# Fitting a helical minibinder to a Leeia acyltransferase

A surface that mixes greasy side chains with exposed polar groups poses a problem: a binder must cover the first without stranding the second away from water. This site on an acyltransferase from Leeia combined aromatic and small residues with amides, lysines and backbone groups, and a 79-residue minibinder met it mainly with two helices. All structures and binding effects described here were computed, and none has been tested by experiment.

Target sequence: MLYQQVQVMVTPGGQFQLGARSHLAPWGYLLIEDQCLQIGEQVAIGPFCSVFCVSNVPTLTQAMATVKHKAGVTIGNNVFIGSQCVILPGTLIEDDVCVAANSVVQGRLERGWLYAGSPAVKKKPLAGGPA

Starting binder sequence: GNYNYDGLSFEEEDELFKLSVADEVREMRRLARENYASGAFTKKEMEDVFDFSEFYAKLAAKVMGFSEADLAFMLDDSN

The predicted pose of the binder on its target:
């Protein structure tokens, strides 16, 4: 379920999939373009979060706006993402992950951990342990 | 809030996380009321944000393994 004022930017060839009982809070921004954003079941994404499947790449040999980094984003099941997080291209968040508010997320976030910071890094194992 | 997790014990991380969720719930509800009062939200849109804030805190508690007392703290608007 997408709440009020979640902006979703998809172009031809792009996909957005949202699993059952998953909710994105208001004031979010999902820049998908021609990539895939896949979100599993039982996910909460806090207010003012951004998901970028596309970002510009600084380069000395080409105009800044003409070089882009593109990669899809995958979020698993039973995931909590705090408010004001930024999720970068190519991010894989596994099942049973918790991301604290105000985090910048990139790379692979492993099952069963609390992540926090900019960049987000493992802080503690979640209760109940990973499978 | 300023939520820095560097150098914290696991217990301190839990406490900071609970505080952050409580602040986020209160802020979501405050913004929803303001948007309703200004006419930017309908009454239903405001109520939907309140419902989301409850789901949000409940999922946070579930994923983190928090108690019912912890959940009550995170949902408490009077703090």

Each candidate carried several mutations and was compared with the template, the best design up to that point. Residues belong to the binder unless identified as the target's.

## E24N + F52Q + L59Y

Predicted binding was greatly reduced. In the second helix, Gln52 hydrogen-bonded to target Tyr3 but lost the phenylalanine's packing on target His23. Tyr59 traded target Val43 for contacts including hydrogen bonds to target Gln42 and Asn78, while Asn24 kept the bond to target Ser83. The new bonds may not have repaid the lost packing.

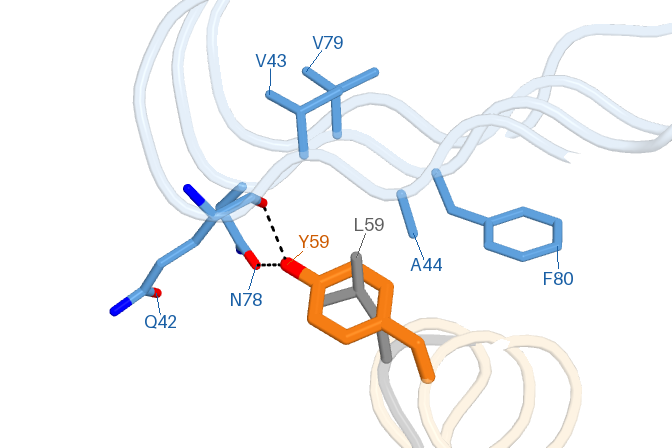
L59Y near target Gln42, Val43 and Asn78, with the old side chain gray, the new one orange and target residues blue. The close-ups each come from a single predicted structure, whose polar contacts are dashed; some don't hold up in repeat predictions, and the text doesn't count them.

## E13Q + Y56F

This pair improved predicted binding and became the template. Gln13, in the first helix, packed on target Lys123 and Lys124, whereas glutamate had reached only Lys123. Phe56 gave up the hydroxyl's bond to the backbone of target Ser83 but lay against target Gly46, Phe80 and Gly82. Glycines, lacking side chains, leave room for a flat ring.

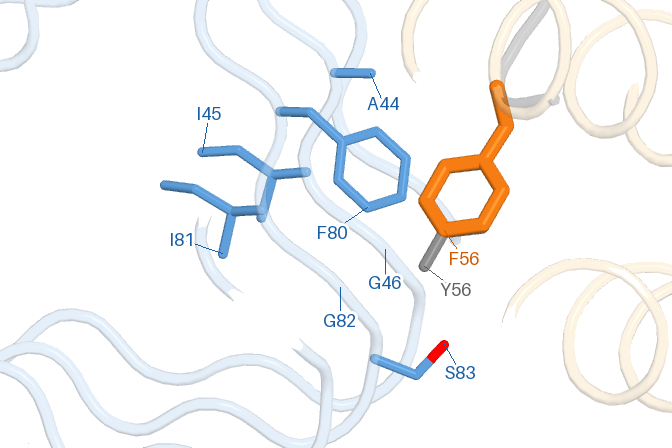
Y56F beside target Phe80, Gly82 and Ser83.

## E45D + F55Y + V63A

The candidate scored below the template. Asp45 stayed on target Gln4, and Tyr55 bonded to the backbone of target Arg21 while leaving target Val43. Ala63 lost valine's packing on target Asn78 and Cys98. Thinner nonpolar contact plausibly outweighed the added hydrogen bonding.

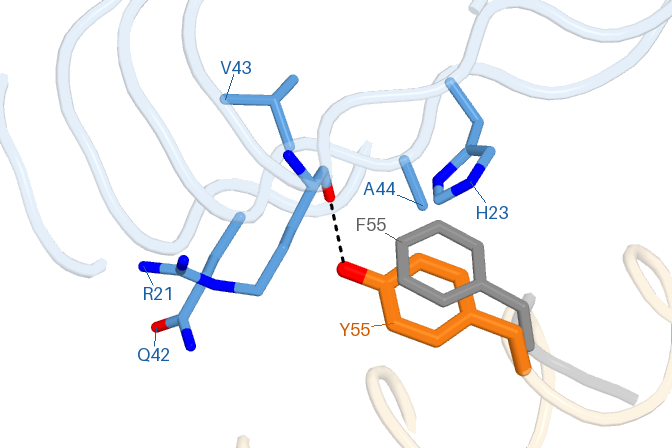
F55Y near target Arg21, His23 and Val43.

## F10K + Q13E + L31T

A large predicted loss followed. Lys10 only grazed target Lys124 and Pro125, where the ring had packed, and brought like charges together. Glu13 withdrew from target Lys124, and the shorter Thr31 kept target Trp27 but lost target Phe48.

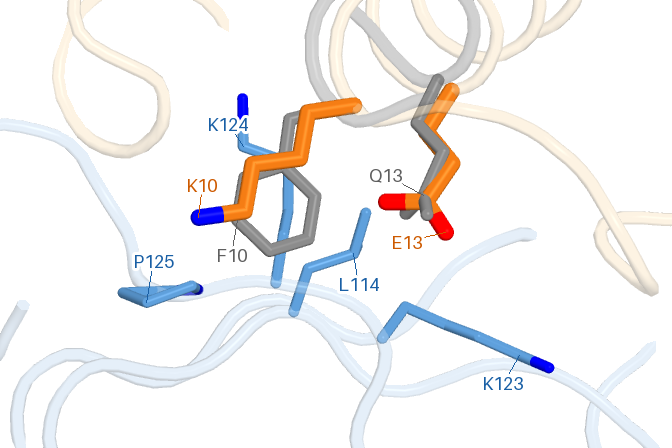
Q13E and F10K near target Lys123, Lys124 and Pro125.

## F10Y + E24Q + L59Q

Predicted affinity increased, and these mutations were carried forward. Tyr10 and Gln24 preserved their predecessors' contacts. Leu59 had simply packed on target Val43 and Ala44; Gln59 bonded to the backbones of target Gln42 and Val79 and to target Gln42 and Asn78, while packing on target Ala44 and Phe80. An amide both donates and accepts hydrogen bonds, which seemed to suit this polar patch, although its contribution was not isolated.

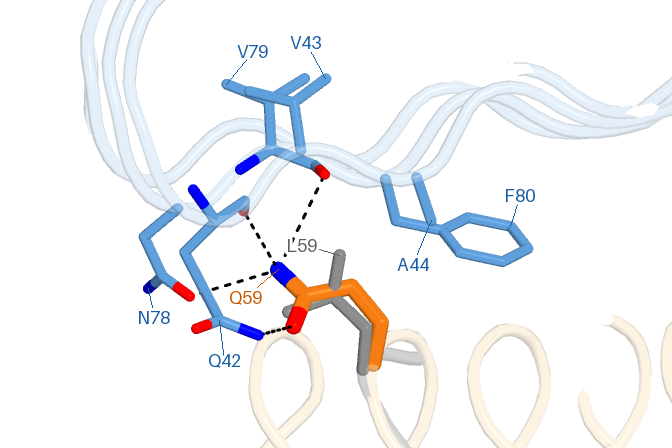
L59Q among target Gln42, Asn78, Val79 and Phe80.

## D6Y + F17Y + V63I

This combination scored far below the new template. Tyr6 abolished a loop's salt bridge to target Lys123. Tyr17 lost the phenylalanine's contacts with target Phe80 and Cys98, perhaps because its hydroxyl fitted poorly in that nonpolar patch. Ile63 exchanged target Cys98 for target Leu126.

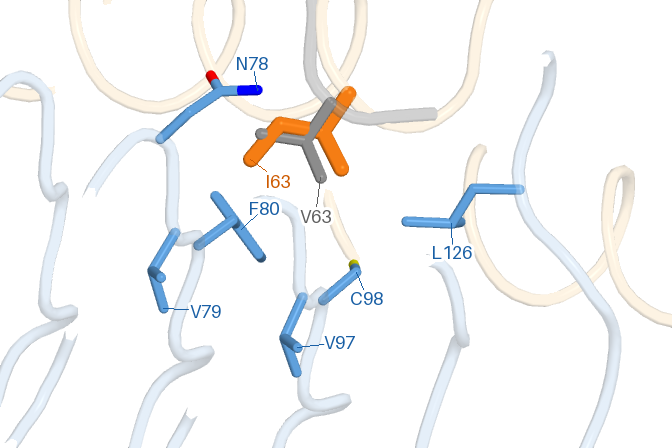
V63I near target Phe80, Cys98 and Leu126.

## F56E + Q59L

Predicted binding was reduced. Glu56 made only glancing contact with the target Gly46 and Phe80 surface that the ring had covered, placing a charge on largely nonpolar ground. Leu59 returned to target Val43 and Ala44 and could form none of glutamine's side-chain bonds.

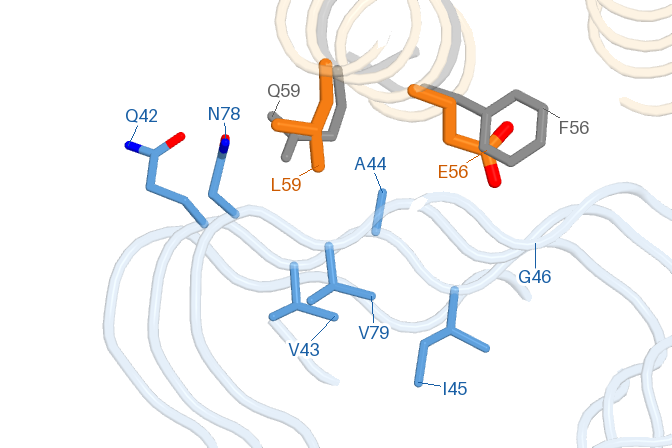
Q59L and F56E near target Gln42, Ala44, Gly46 and Asn78.

## F17A + D48S + F52W

Predicted affinity fell sharply. Ala17 was too short to reach target Phe80, Cys98 or Leu114. Ser48 added a bond to target Gln4, and Trp52 extended its packing to target Ile45, Gly46 and Pro47. The vacated patch at position 17 was a likely cost, though the bulky tryptophan could also have contributed.

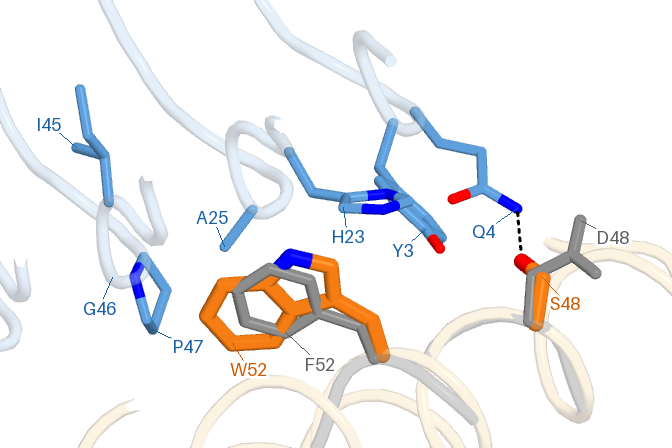
F52W and D48S near target Tyr3, Gln4, His23 and Pro47.

## G1S + F56Y

Predicted binding was essentially unchanged, so the template stayed. Ser1, like glycine, merely brushed target Asn102. Tyr56 kept the ring's packing and regained the bond to the backbone of target Ser83. Either ring appeared acceptable, suggesting that the earlier gain from E13Q + Y56F owed more to position 13.

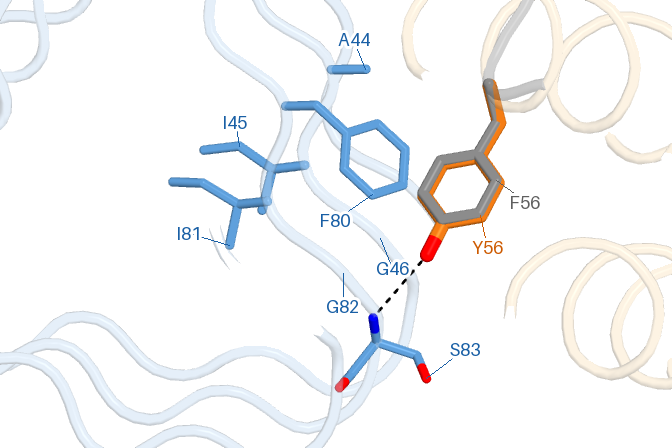
F56Y beside target Gly46, Phe80 and Ser83.

## A60R + G65M

The result was a large predicted loss. Arg60 still packed on target Phe80 and added bonds to the backbones of target Ala44 and Ile81, while Met65 packed on target Ala127 and Gly128. However, Phe17 lost target Phe80, and Gln13 and Glu45 lost hydrogen bonds. Replacing two small residues with long ones may have unsettled the helices.

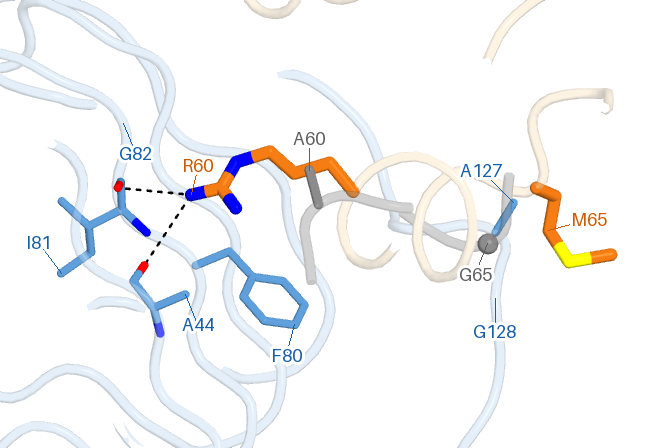
A60R and G65M near target Ala44, Phe80, Ile81 and Ala127.

## N2H + F17Y + A60P

These mutations greatly reduced predicted binding. His2 made no lasting contact, and Tyr17 again lost target Phe80 and Cys98, keeping only target Leu114. Pro60 still touched target Phe80, but proline tends to distort helices, and neighboring Gln59 lost its bonds to target Gln42.

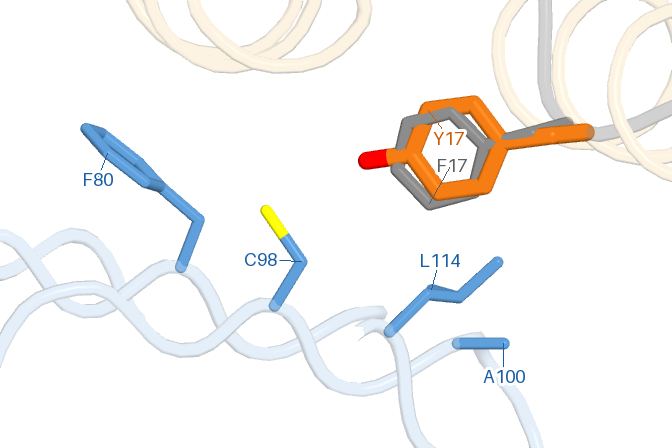
F17Y near target Phe80, Cys98 and Leu114.

## F17M + Q24T

The candidate scored level with the template and was not retained. Met17 lost target Phe80 but packed on target Cys98, Ala100 and Leu114, so a flexible nonpolar chain apparently could replace the ring. Thr24 traded the bonds to target Ser83 for packing on target Pro47, suggesting that those bonds were dispensable.

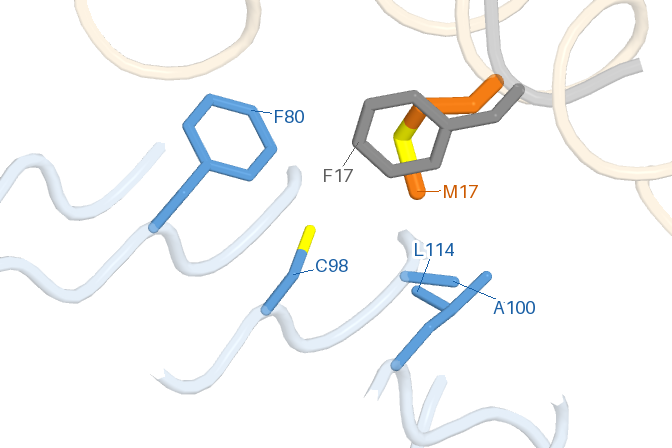
F17M beside target Cys98, Ala100 and Leu114.

## Y10H + D14L + F56L

Predicted affinity decreased steeply. His10 still packed on target Lys124 and Pro125, but Leu14 replaced the salt bridge to target Lys124 with packing alone. Leu56 kept target Phe80 while uncovering target Gly46 and Gly82. Losing either the charge pair or the flat ring could have mattered.

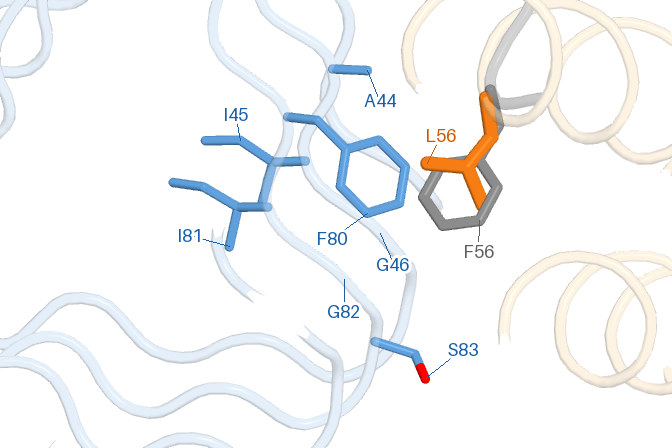
F56L near target Gly46, Phe80 and Gly82.

## N2D + Y10F

There was no clear predicted change, and the template was kept. Asp2 lay clear of the target, and Phe10 packed on target Lys124 and Pro125 as tyrosine had. The hydroxyl thus seemed to add little, strengthening the case for Gln59 in the earlier gain.

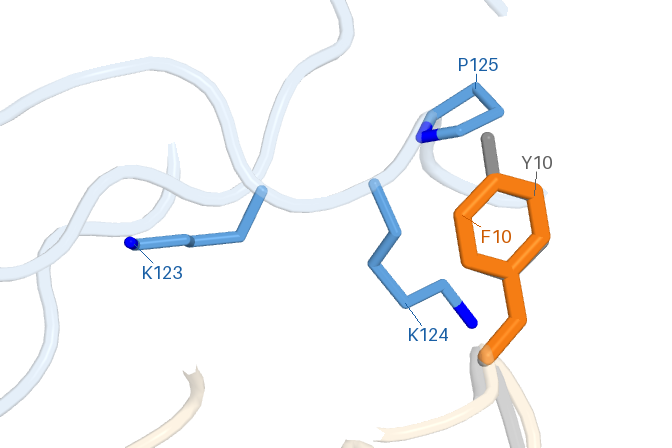
Y10F beside target Lys124 and Pro125.

## Q13W + F52K + Q59L

This set scored below the template. Trp13 reached target Leu114 and Ala116 but left target Lys124, and the Asp6 salt bridge disappeared. Lys52 replaced ring packing on target Tyr3, His23 and Ala25 with bonds to the backbones of target Leu2 and Leu24. Leu59 again forfeited the amide's hydrogen bonds.

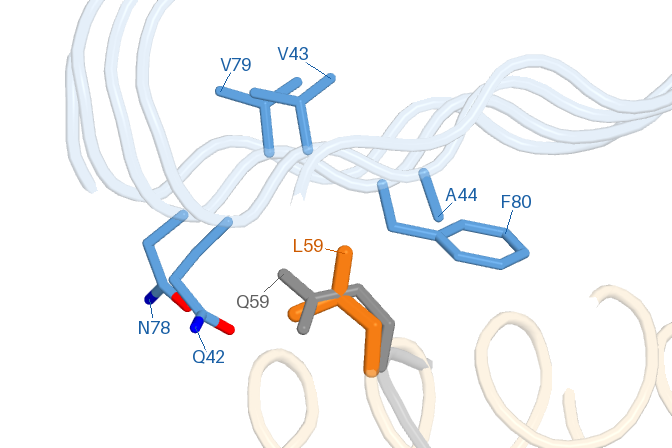
Q59L near target Gln42, Val43 and Ala44.

## N2L + V49H + Q59F

Predicted binding was reduced. Leu2 had no stable contact, while His49 engaged target Tyr3, Gln4 and Pro26, a region valine had hardly reached. Phe59 packed broadly, including on target Gln42, Asn78 and Val79, but probably covered their polar groups without satisfying them.

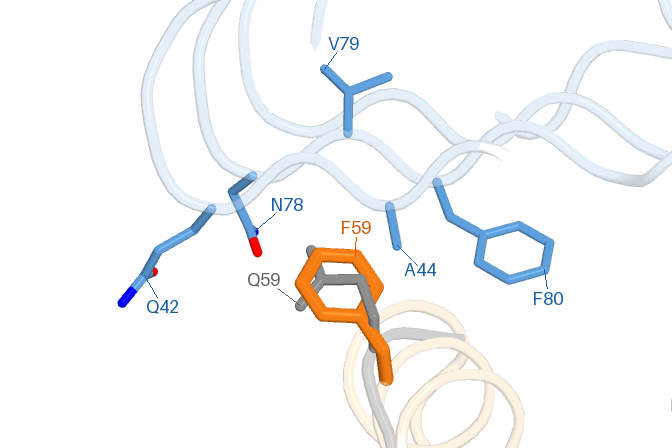
Q59F among target Gln42, Asn78 and Phe80.

## Q13M + V49I

Predicted affinity held steady, leaving the template in place. Ile49 added packing on target Pro26. Met13 lost glutamine's bond to the backbone of target Lys123 yet still packed on target Lys123 and Lys124, so contact with the lysines, whose stems are nonpolar, appeared sufficient.

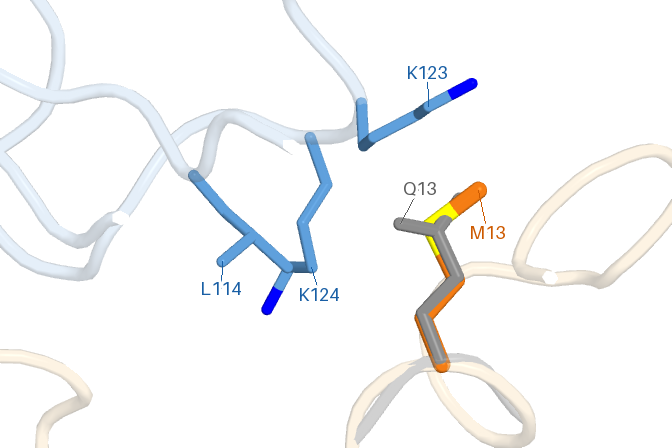
Q13M beside target Lys123 and Lys124.

## Q13I + Q24D

Predicted binding was about the same, and neither mutation was adopted. Ile13 also packed on both target lysines without the hydrogen bond. Asp24 kept the bonds to target Ser83 with less packing, further evidence of a tolerant position.

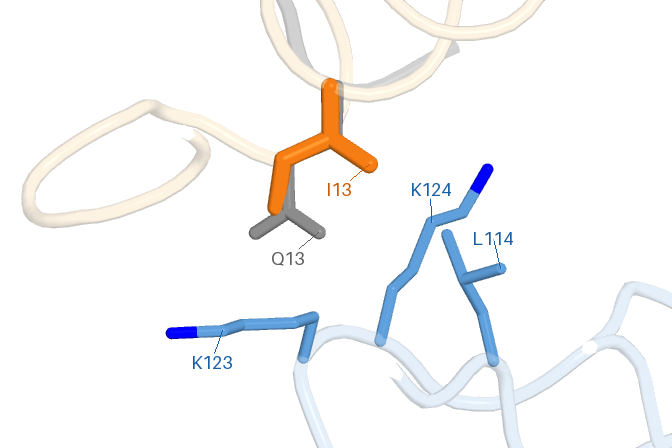
Q13I beside target Lys123 and Lys124.

## The resulting design

The best design combined F10Y + E13Q + E24Q + Y56F + L59Q. Its predicted binding was greatly improved over the start, with a confidently modeled interface.

Final binder sequence: GNYNYDGLSYEEQDELFKLSVADQVREMRRLARENYASGAFTKKEMEDVFDFSEFFAKQAAKVMGFSEADLAFMLDDSN

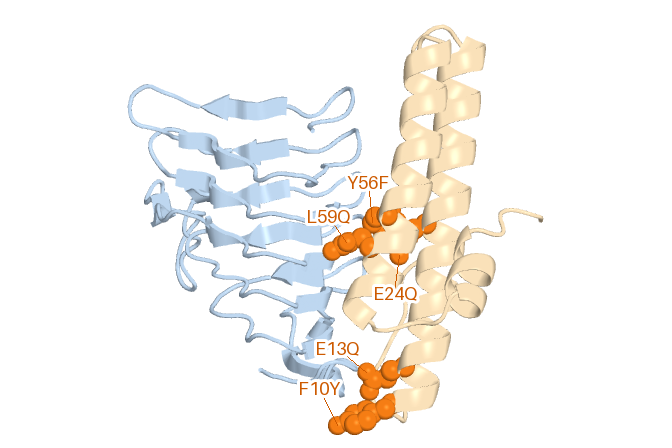
The final complex, with the target pale blue, the binder pale orange and side chains that differ from the start as orange spheres.

## What the target favored

Because mutations came in groups, these preferences remain inferences. The predictions favored a nonpolar core: phenylalanine or methionine at 17 against target Cys98 and Leu114, phenylalanine or tyrosine at 56 over target Gly46 and Phe80, and retention of Leu31, Phe52, Phe55, Val63 and the small Ala60. At 59, they favored glutamine, whose amide paired with target Gln42, Asn78 and Val79.

Around target Lys123, Lys124 and Pro125, the preferred arrangement kept the Asp6 and Asp14 salt bridges, phenylalanine or tyrosine at 10, and a medium-sized neutral residue at 13. Position 24 and the amino terminus appeared tolerant.

The predictions argued against alanine or tyrosine at 17, leucine or aromatic rings at 59, arginine or proline at 60, and charges in place of the rings at 10, 52 and 56. Extra contacts seldom helped when they came at the expense of existing packing.